A binder for the cystatin-like protein of Callorhinchus milii has to cover an uneven, largely greasy surface. Aromatic and aliphatic side chains are spread over helices, loops and strands, mixed with charged groups and backbone atoms that need polar partners once water is pushed aside.

The target sequence: MANKWLWLSIAFSVAFCHPSTDDQPMVGVAIRIDPTSAEAQKAAQYAMKEYNKNCNSSYLLNMISIVSAKSQIVAGLKYYLTVQVEETNCLCGSNGTLEHCSPRYGGYGKVLLCDFQVYYIPWLDSVELIASNCQA

The starting design, an 89-residue minibinder with two helices: SEELRAVERMMRRVARQYKKAMRAIAALLERVRDQLRMISPSDREGRRELIRSARQLKRIMAREKRAYARDSRMLEEMRREVLEELAAQ

A script chose the mutations and applied each set to the running best. All structures were predicted, and every outcome was computed from their interfaces rather than measured.

## Mutant 1: E64Q/E81Y

In the binder's second helix, Glu64 grazed target His18, and Glu81 formed a salt bridge with target Lys4. Predicted affinity held about level, so the starting design stayed. Gln64 brushed target Trp123, while Tyr81 lay against target Met1 and hydrogen-bonded to its backbone, perhaps offsetting the lost salt bridge.

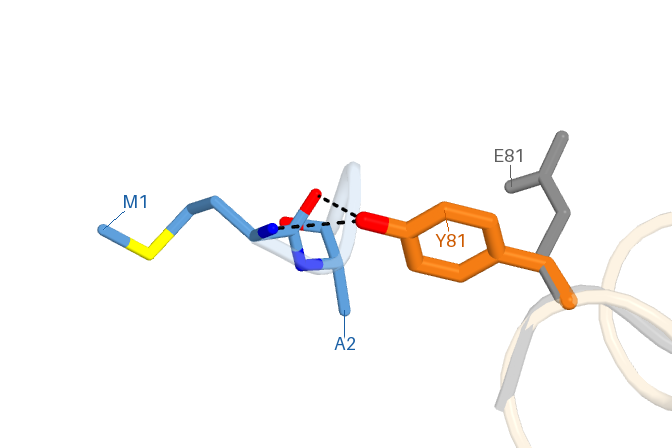
E81Y near target Met1 and Ala2, with the old binder overlaid on the new pose (old side chain gray, new orange, target residues blue). Here and below, any dashes link polar atoms that lie close in one sampled model; the text follows the consensus of the predictions, so the two can differ.

## Mutant 2: V32T/E64S

Val32, in the binder's first helix, rested against target Ile73, and Glu64 skimmed target His18. The mutant scored about the same as the start and was set aside. Thr32 kept only a faint contact with Ile73, and Ser64 just reached target Cys17 and Val14. Some polar contacts vanished elsewhere without an evident net cost.

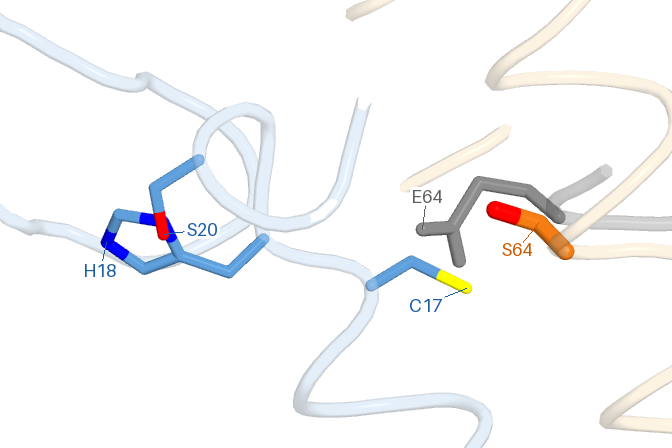
E64S beside target Cys17, His18 and Ser20.

## Mutant 3: E64G

Binder Glu64, with its marginal contact to target His18, now changed alone. Predicted affinity rose, and E64G was carried forward. Glycine made no stable target contact, so the contacts left the gain unexplained. Simply removing the charge may not have been the cause, since glutamine and serine had brought no gain, albeit alongside other mutations.

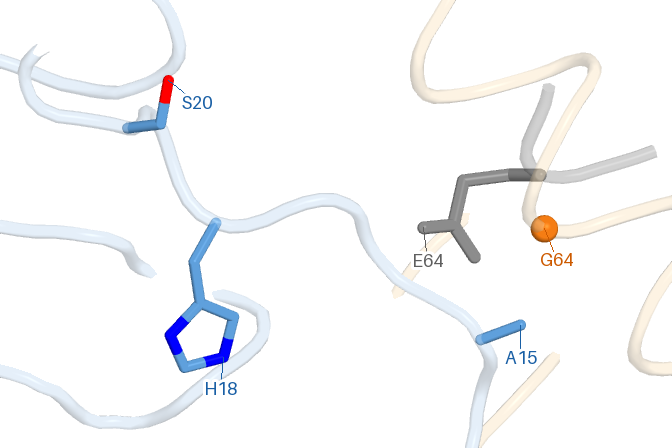
E64G with target Ala15, His18 and Ser20.

## Mutant 4: L28A/A67T

Leu28, in the first helix, nestled among target Ile73, Gly76, Leu77 and Trp123, while binder Ala67 had no consistent partner. The modelled interface deteriorated sharply, and the binder could not be placed reliably. Alanine probably left that hydrophobic patch unfilled, though Thr67 may have contributed.

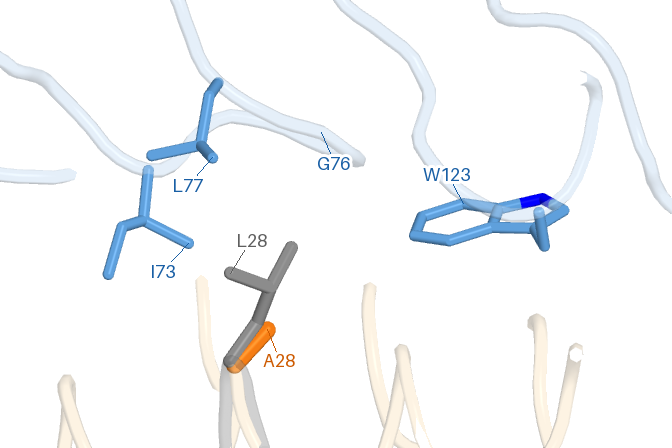
L28A overlaid on the earlier design's pose, amid target Ile73, Gly76, Leu77 and Trp123.

## Mutant 5: L28T/E85L

Binder Leu28 changed again in the same patch, together with Glu85, which paired with target Lys4 from the end of the second helix. Predicted affinity fell steeply, with no trustworthy pose. Threonine is shorter and more polar than leucine and likely fitted the patch poorly, but the salt bridge was removed too.

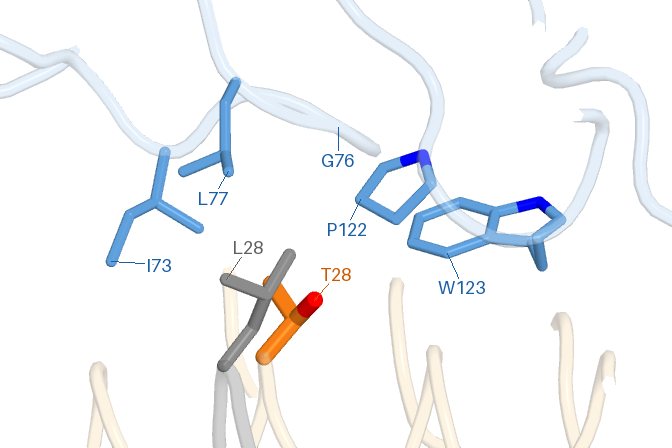
L28T among target Ile73, Gly76, Leu77, Pro122 and Trp123.

## Mutant 6: S53G/E85M

Ser53, in the second helix, hydrogen-bonded to the backbone of target Ile73, and Glu85 bridged to target Lys4. This mutant scored far below the running best. Gly53 hardly met Ile73, Met85 found no steady partner, and binder Leu28 and Arg31 lost their packing against Ile73. The serine hydroxyl may have kept this region aligned, although its loss was not tested alone.

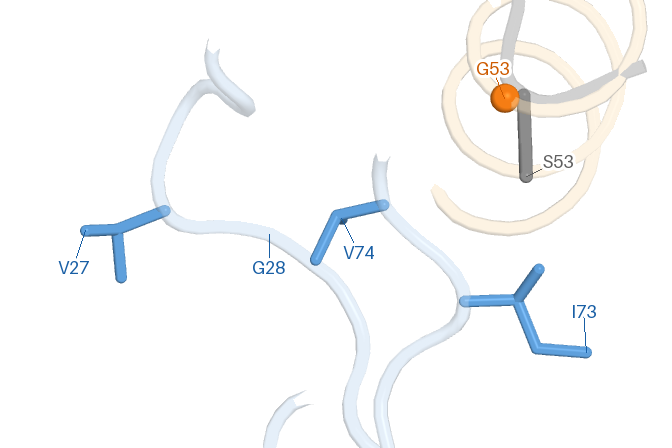
S53G near target Val27, Gly28, Ile73 and Val74.

## Mutant 7: L50M/D71A

Along the second helix, Leu50 touched target Val29 and Asp71 touched target Phe12. The pair was predicted to strengthen binding and joined E64G in the running best. Both new residues kept those partners, while binder Val14 and Tyr18 gained packing against target Phe16, and binder Ile25 against target Cys17. Removing a carboxylate from beside an aromatic ring plausibly made burial easier, though the flexible methionine may also have helped.

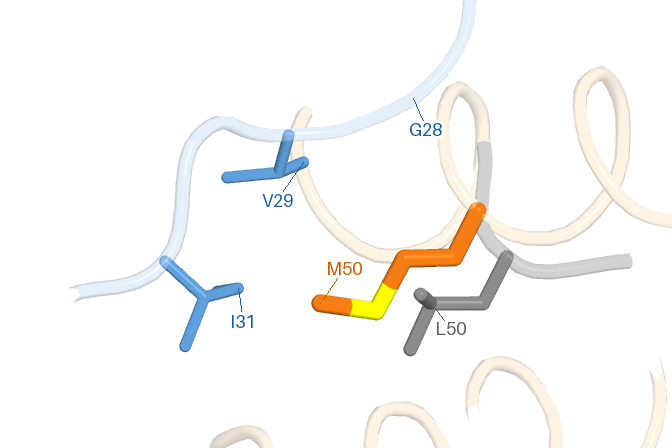
L50M beside target Gly28, Val29 and Ile31.

## Mutant 8: E3W

Near the binder's N-terminus, Glu3 lightly touched target Met1 and Trp5. Tryptophan here was predicted to impair binding and was dropped. The new ring did pack against Trp5, so the contacts offered no clear reason for the decline.

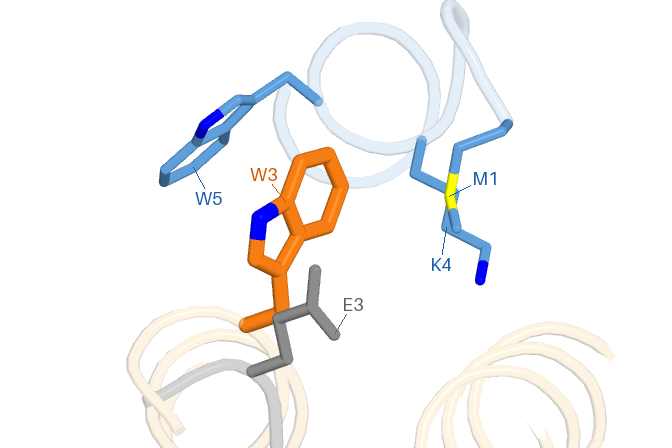
E3W with target Met1, Lys4 and Trp5.

## Mutant 9: K20E/L28A

On the first helix, Lys20 formed a salt bridge with target Asp125, and Leu28 occupied the patch around target Leu77. Predicted affinity dropped a long way, and no dependable pose emerged. Glu20 could have repelled Asp125, but the loss of Leu28 was shared with mutants 4 and 5, making it the recurring suspect.

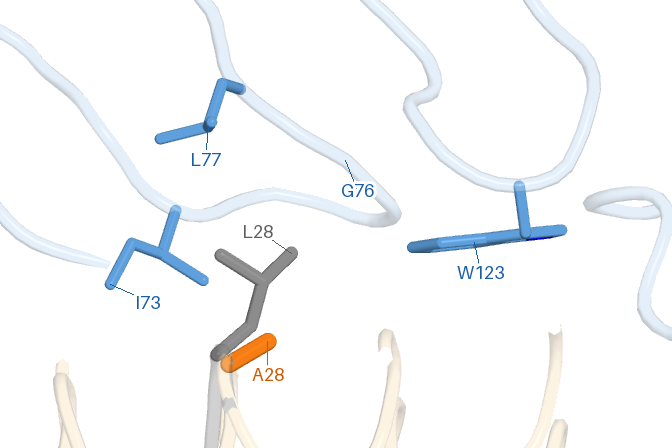
L28A superimposed on the earlier design's pose, with target Ile73, Gly76, Leu77 and Trp123.

## Mutant 10: Q35V/R63L

Binder Gln35 leaned on target Ile31, while Arg63 paired with target Asp23 and hydrogen-bonded to the backbone of target His18. The mutations were predicted to weaken binding greatly. Val35 retained its partner, but Leu63 merely brushed target Ala15, and packing around target Phe16 rearranged. Leucine can supply neither of arginine's polar interactions, which made R63L the likelier cause.

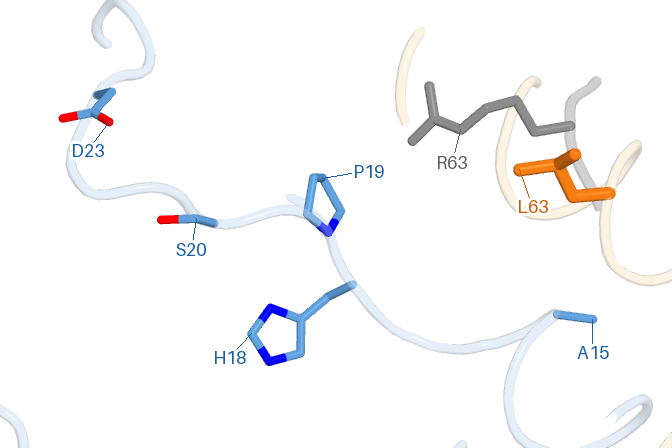
R63L near target Ala15, His18, Pro19, Ser20 and Asp23.

## Mutant 11: I25Y/E49A

Ile25, on the first helix, contacted target Cys17 and Trp123; Glu49, on the second, packed against target Gly28 and shared a backbone hydrogen bond with it. The mutant scored far below the running best, and its placement was uncertain. Alanine can still make a backbone bond, so crowding by tyrosine seemed the more natural explanation, though unproven.

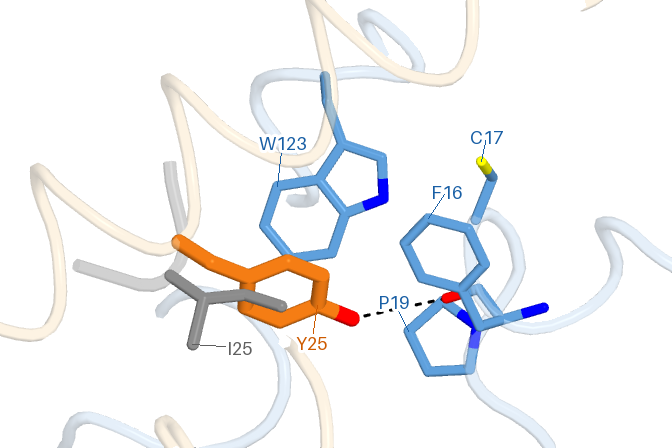
I25Y among target Phe16, Cys17, Pro19 and Trp123.

## Mutant 12: L57A/L75I

In the second helix, Leu57 only skirted target Ile73, Ala75, Gly76 and Trp123, while Leu75 sat against target Phe12. The modelled interface deteriorated severely, leaving no reliable pose. Alanine may have opened a cavity, or the branched isoleucine may have disturbed the helix.

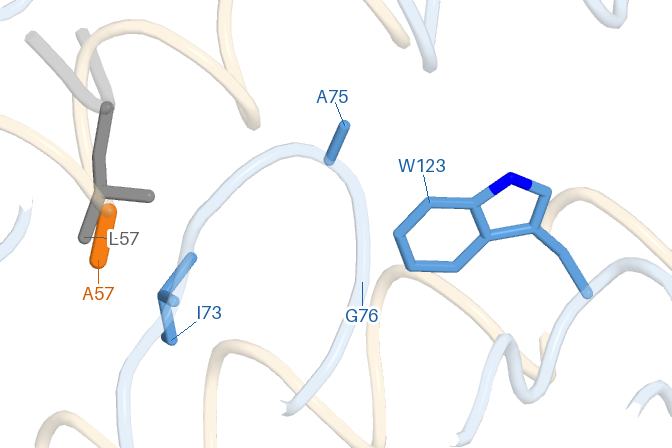
L57A beside target Ile73, Ala75, Gly76 and Trp123.

## Mutant 13: R13F/E49Y

Binder Arg13 hydrogen-bonded to the backbone of target Ser9, and Glu49 met target Gly28 backbone to backbone. Predicted affinity fell heavily. Phe13 had no lasting contact. Tyr49 packed against target Gly28 and Val74 but bonded to the backbone of target Ile73 instead, and binder Met50 lost target Val29. The larger ring may have displaced that loop, compounding the loss of arginine's bond.

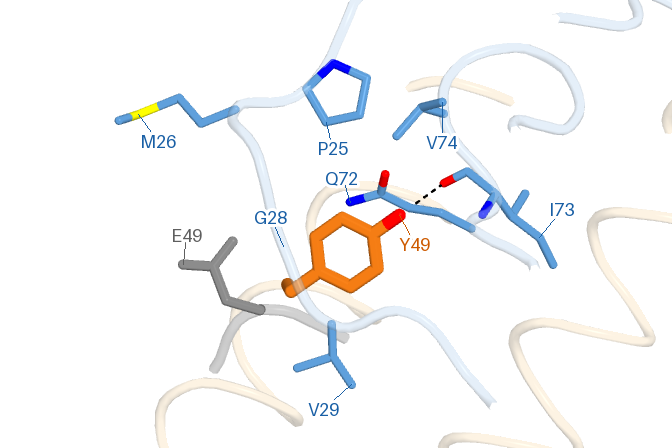
E49Y with nearby target residues, including Gly28, Val29, Ile73 and Val74.

## Mutant 14: V7S/S53H

Binder Val7 lay against target Trp5, and Ser53 bonded to the backbone of target Ile73. The pair was predicted to impair binding severely, and no convincing pose was found. Histidine may have been too large where glycine had lacked a hydroxyl, although Ser7 also reduced the nonpolar surface available to Trp5.

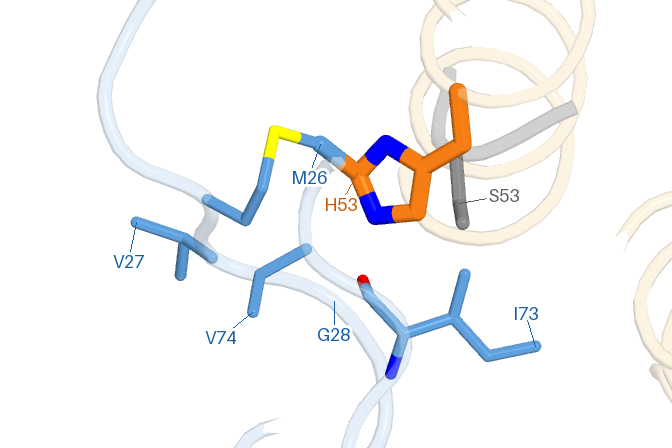
S53H among target Met26, Val27, Gly28, Ile73 and Val74.

## Mutant 15: A6W/Q56F

Binder Ala6 touched target Trp5. Gln56 fitted against target Asp23, Val74 and Ala75, hydrogen-bonding to the Ala75 backbone. Predicted affinity plunged, and the binder had no well-defined placement. Either ring could have crowded its site, and phenylalanine could not replace glutamine's hydrogen bond.

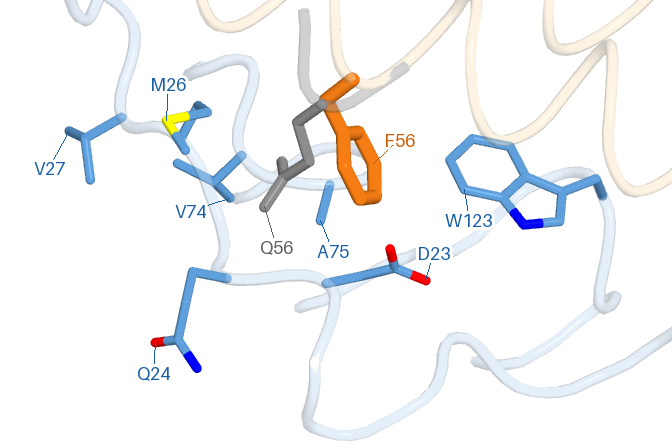
Q56F with surrounding target residues, including Asp23, Val27, Val74 and Ala75.

## Mutant 16: L57V

Binder Leu57, at the fringe of target Ile73, Ala75, Gly76 and Trp123, was replaced on its own. The mutant scored far below the running best and gave no credible pose. Such light contacts hardly explained so large a loss. Leucine's reach may have supported packing between the helices and beside the target, something neither valine nor the earlier alanine could match.

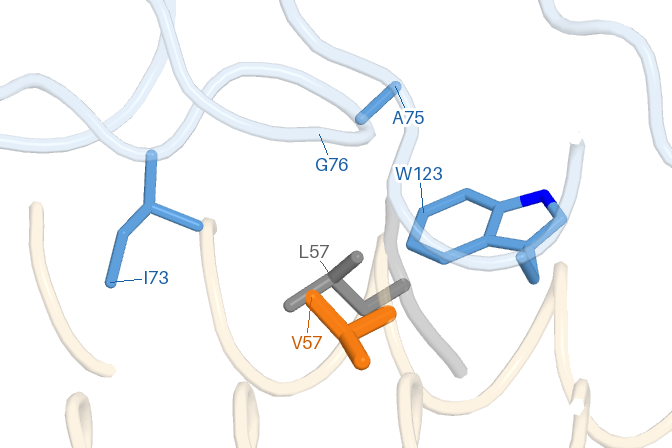
L57V near target Ile73, Ala75, Gly76 and Trp123.

## Mutant 17: G46D/A67E

On the second helix, Gly46 grazed target Val29 and Ala67 rested on target Phe16. The modelled interface improved, and both mutations were kept. Asp46 packed against Val29, while Glu67 retained Phe16 and added a hydrogen bond to the backbone of target Cys17. Elsewhere, binder Leu57 settled against target Ile73 and Glu85 regained target Lys4, though binder Arg59 lost its salt bridge to target Asp23. Greater reach at either mutated position could have accounted for the gain.

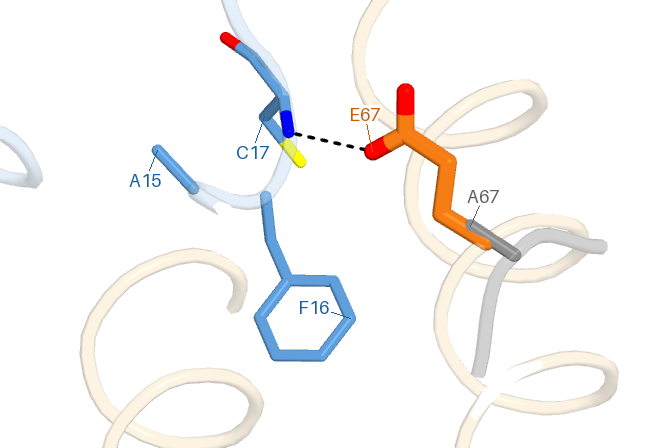
A67E beside target Ala15, Phe16 and Cys17.

## What the predictions favor

The overall best design carried G46D/L50M/E64G/A67E/D71A and scored far above the start, with a confidently predicted interface.

Its sequence: SEELRAVERMMRRVARQYKKAMRAIAALLERVRDQLRMISPSDREDRREMIRSARQLKRIMARGKREYARASRMLEEMRREVLEELAAQ

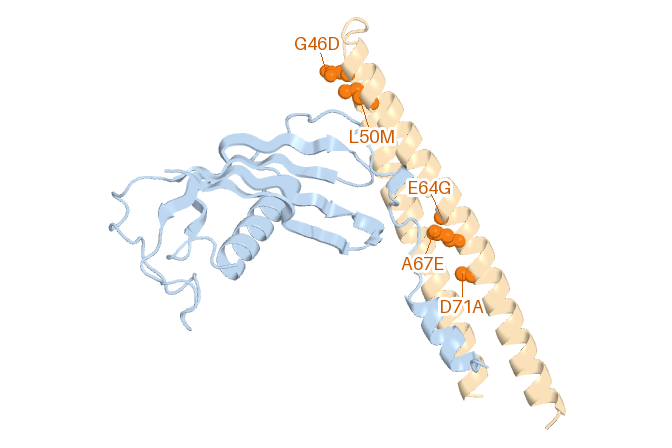
The final complex, with the target pale blue, the binder pale orange and side chains that differ from the start as orange spheres.

The predictions favor an aliphatic center, with binder Ile25, Leu28 and Leu57 covering the target surface around Ile73 and Trp123. The evidence is cleanest for Leu57, which was changed alone. Farther along, binder Met10, Val14, Tyr18, Ala71, Met74 and Met78 cover the target's hydrophobic N-terminal stretch, while Met50 and Asp46 meet target Val29.

Around that packing, they favor polar side chains with specific partners: a small hydroxyl at binder position 53, glutamine at 56 and glutamate at 67 for the target backbone, and positive charges at 20 and 63 for target Asp125 and Asp23. Glycine is preferred at 64, for unclear reasons.

They argue against shortening the central leucines, stripping out those polar partners, or putting bulky rings at binder positions 25, 49, 53 and 56, though most of that evidence comes from paired mutations. Even at position 3, a tryptophan that added contact lowered predicted affinity.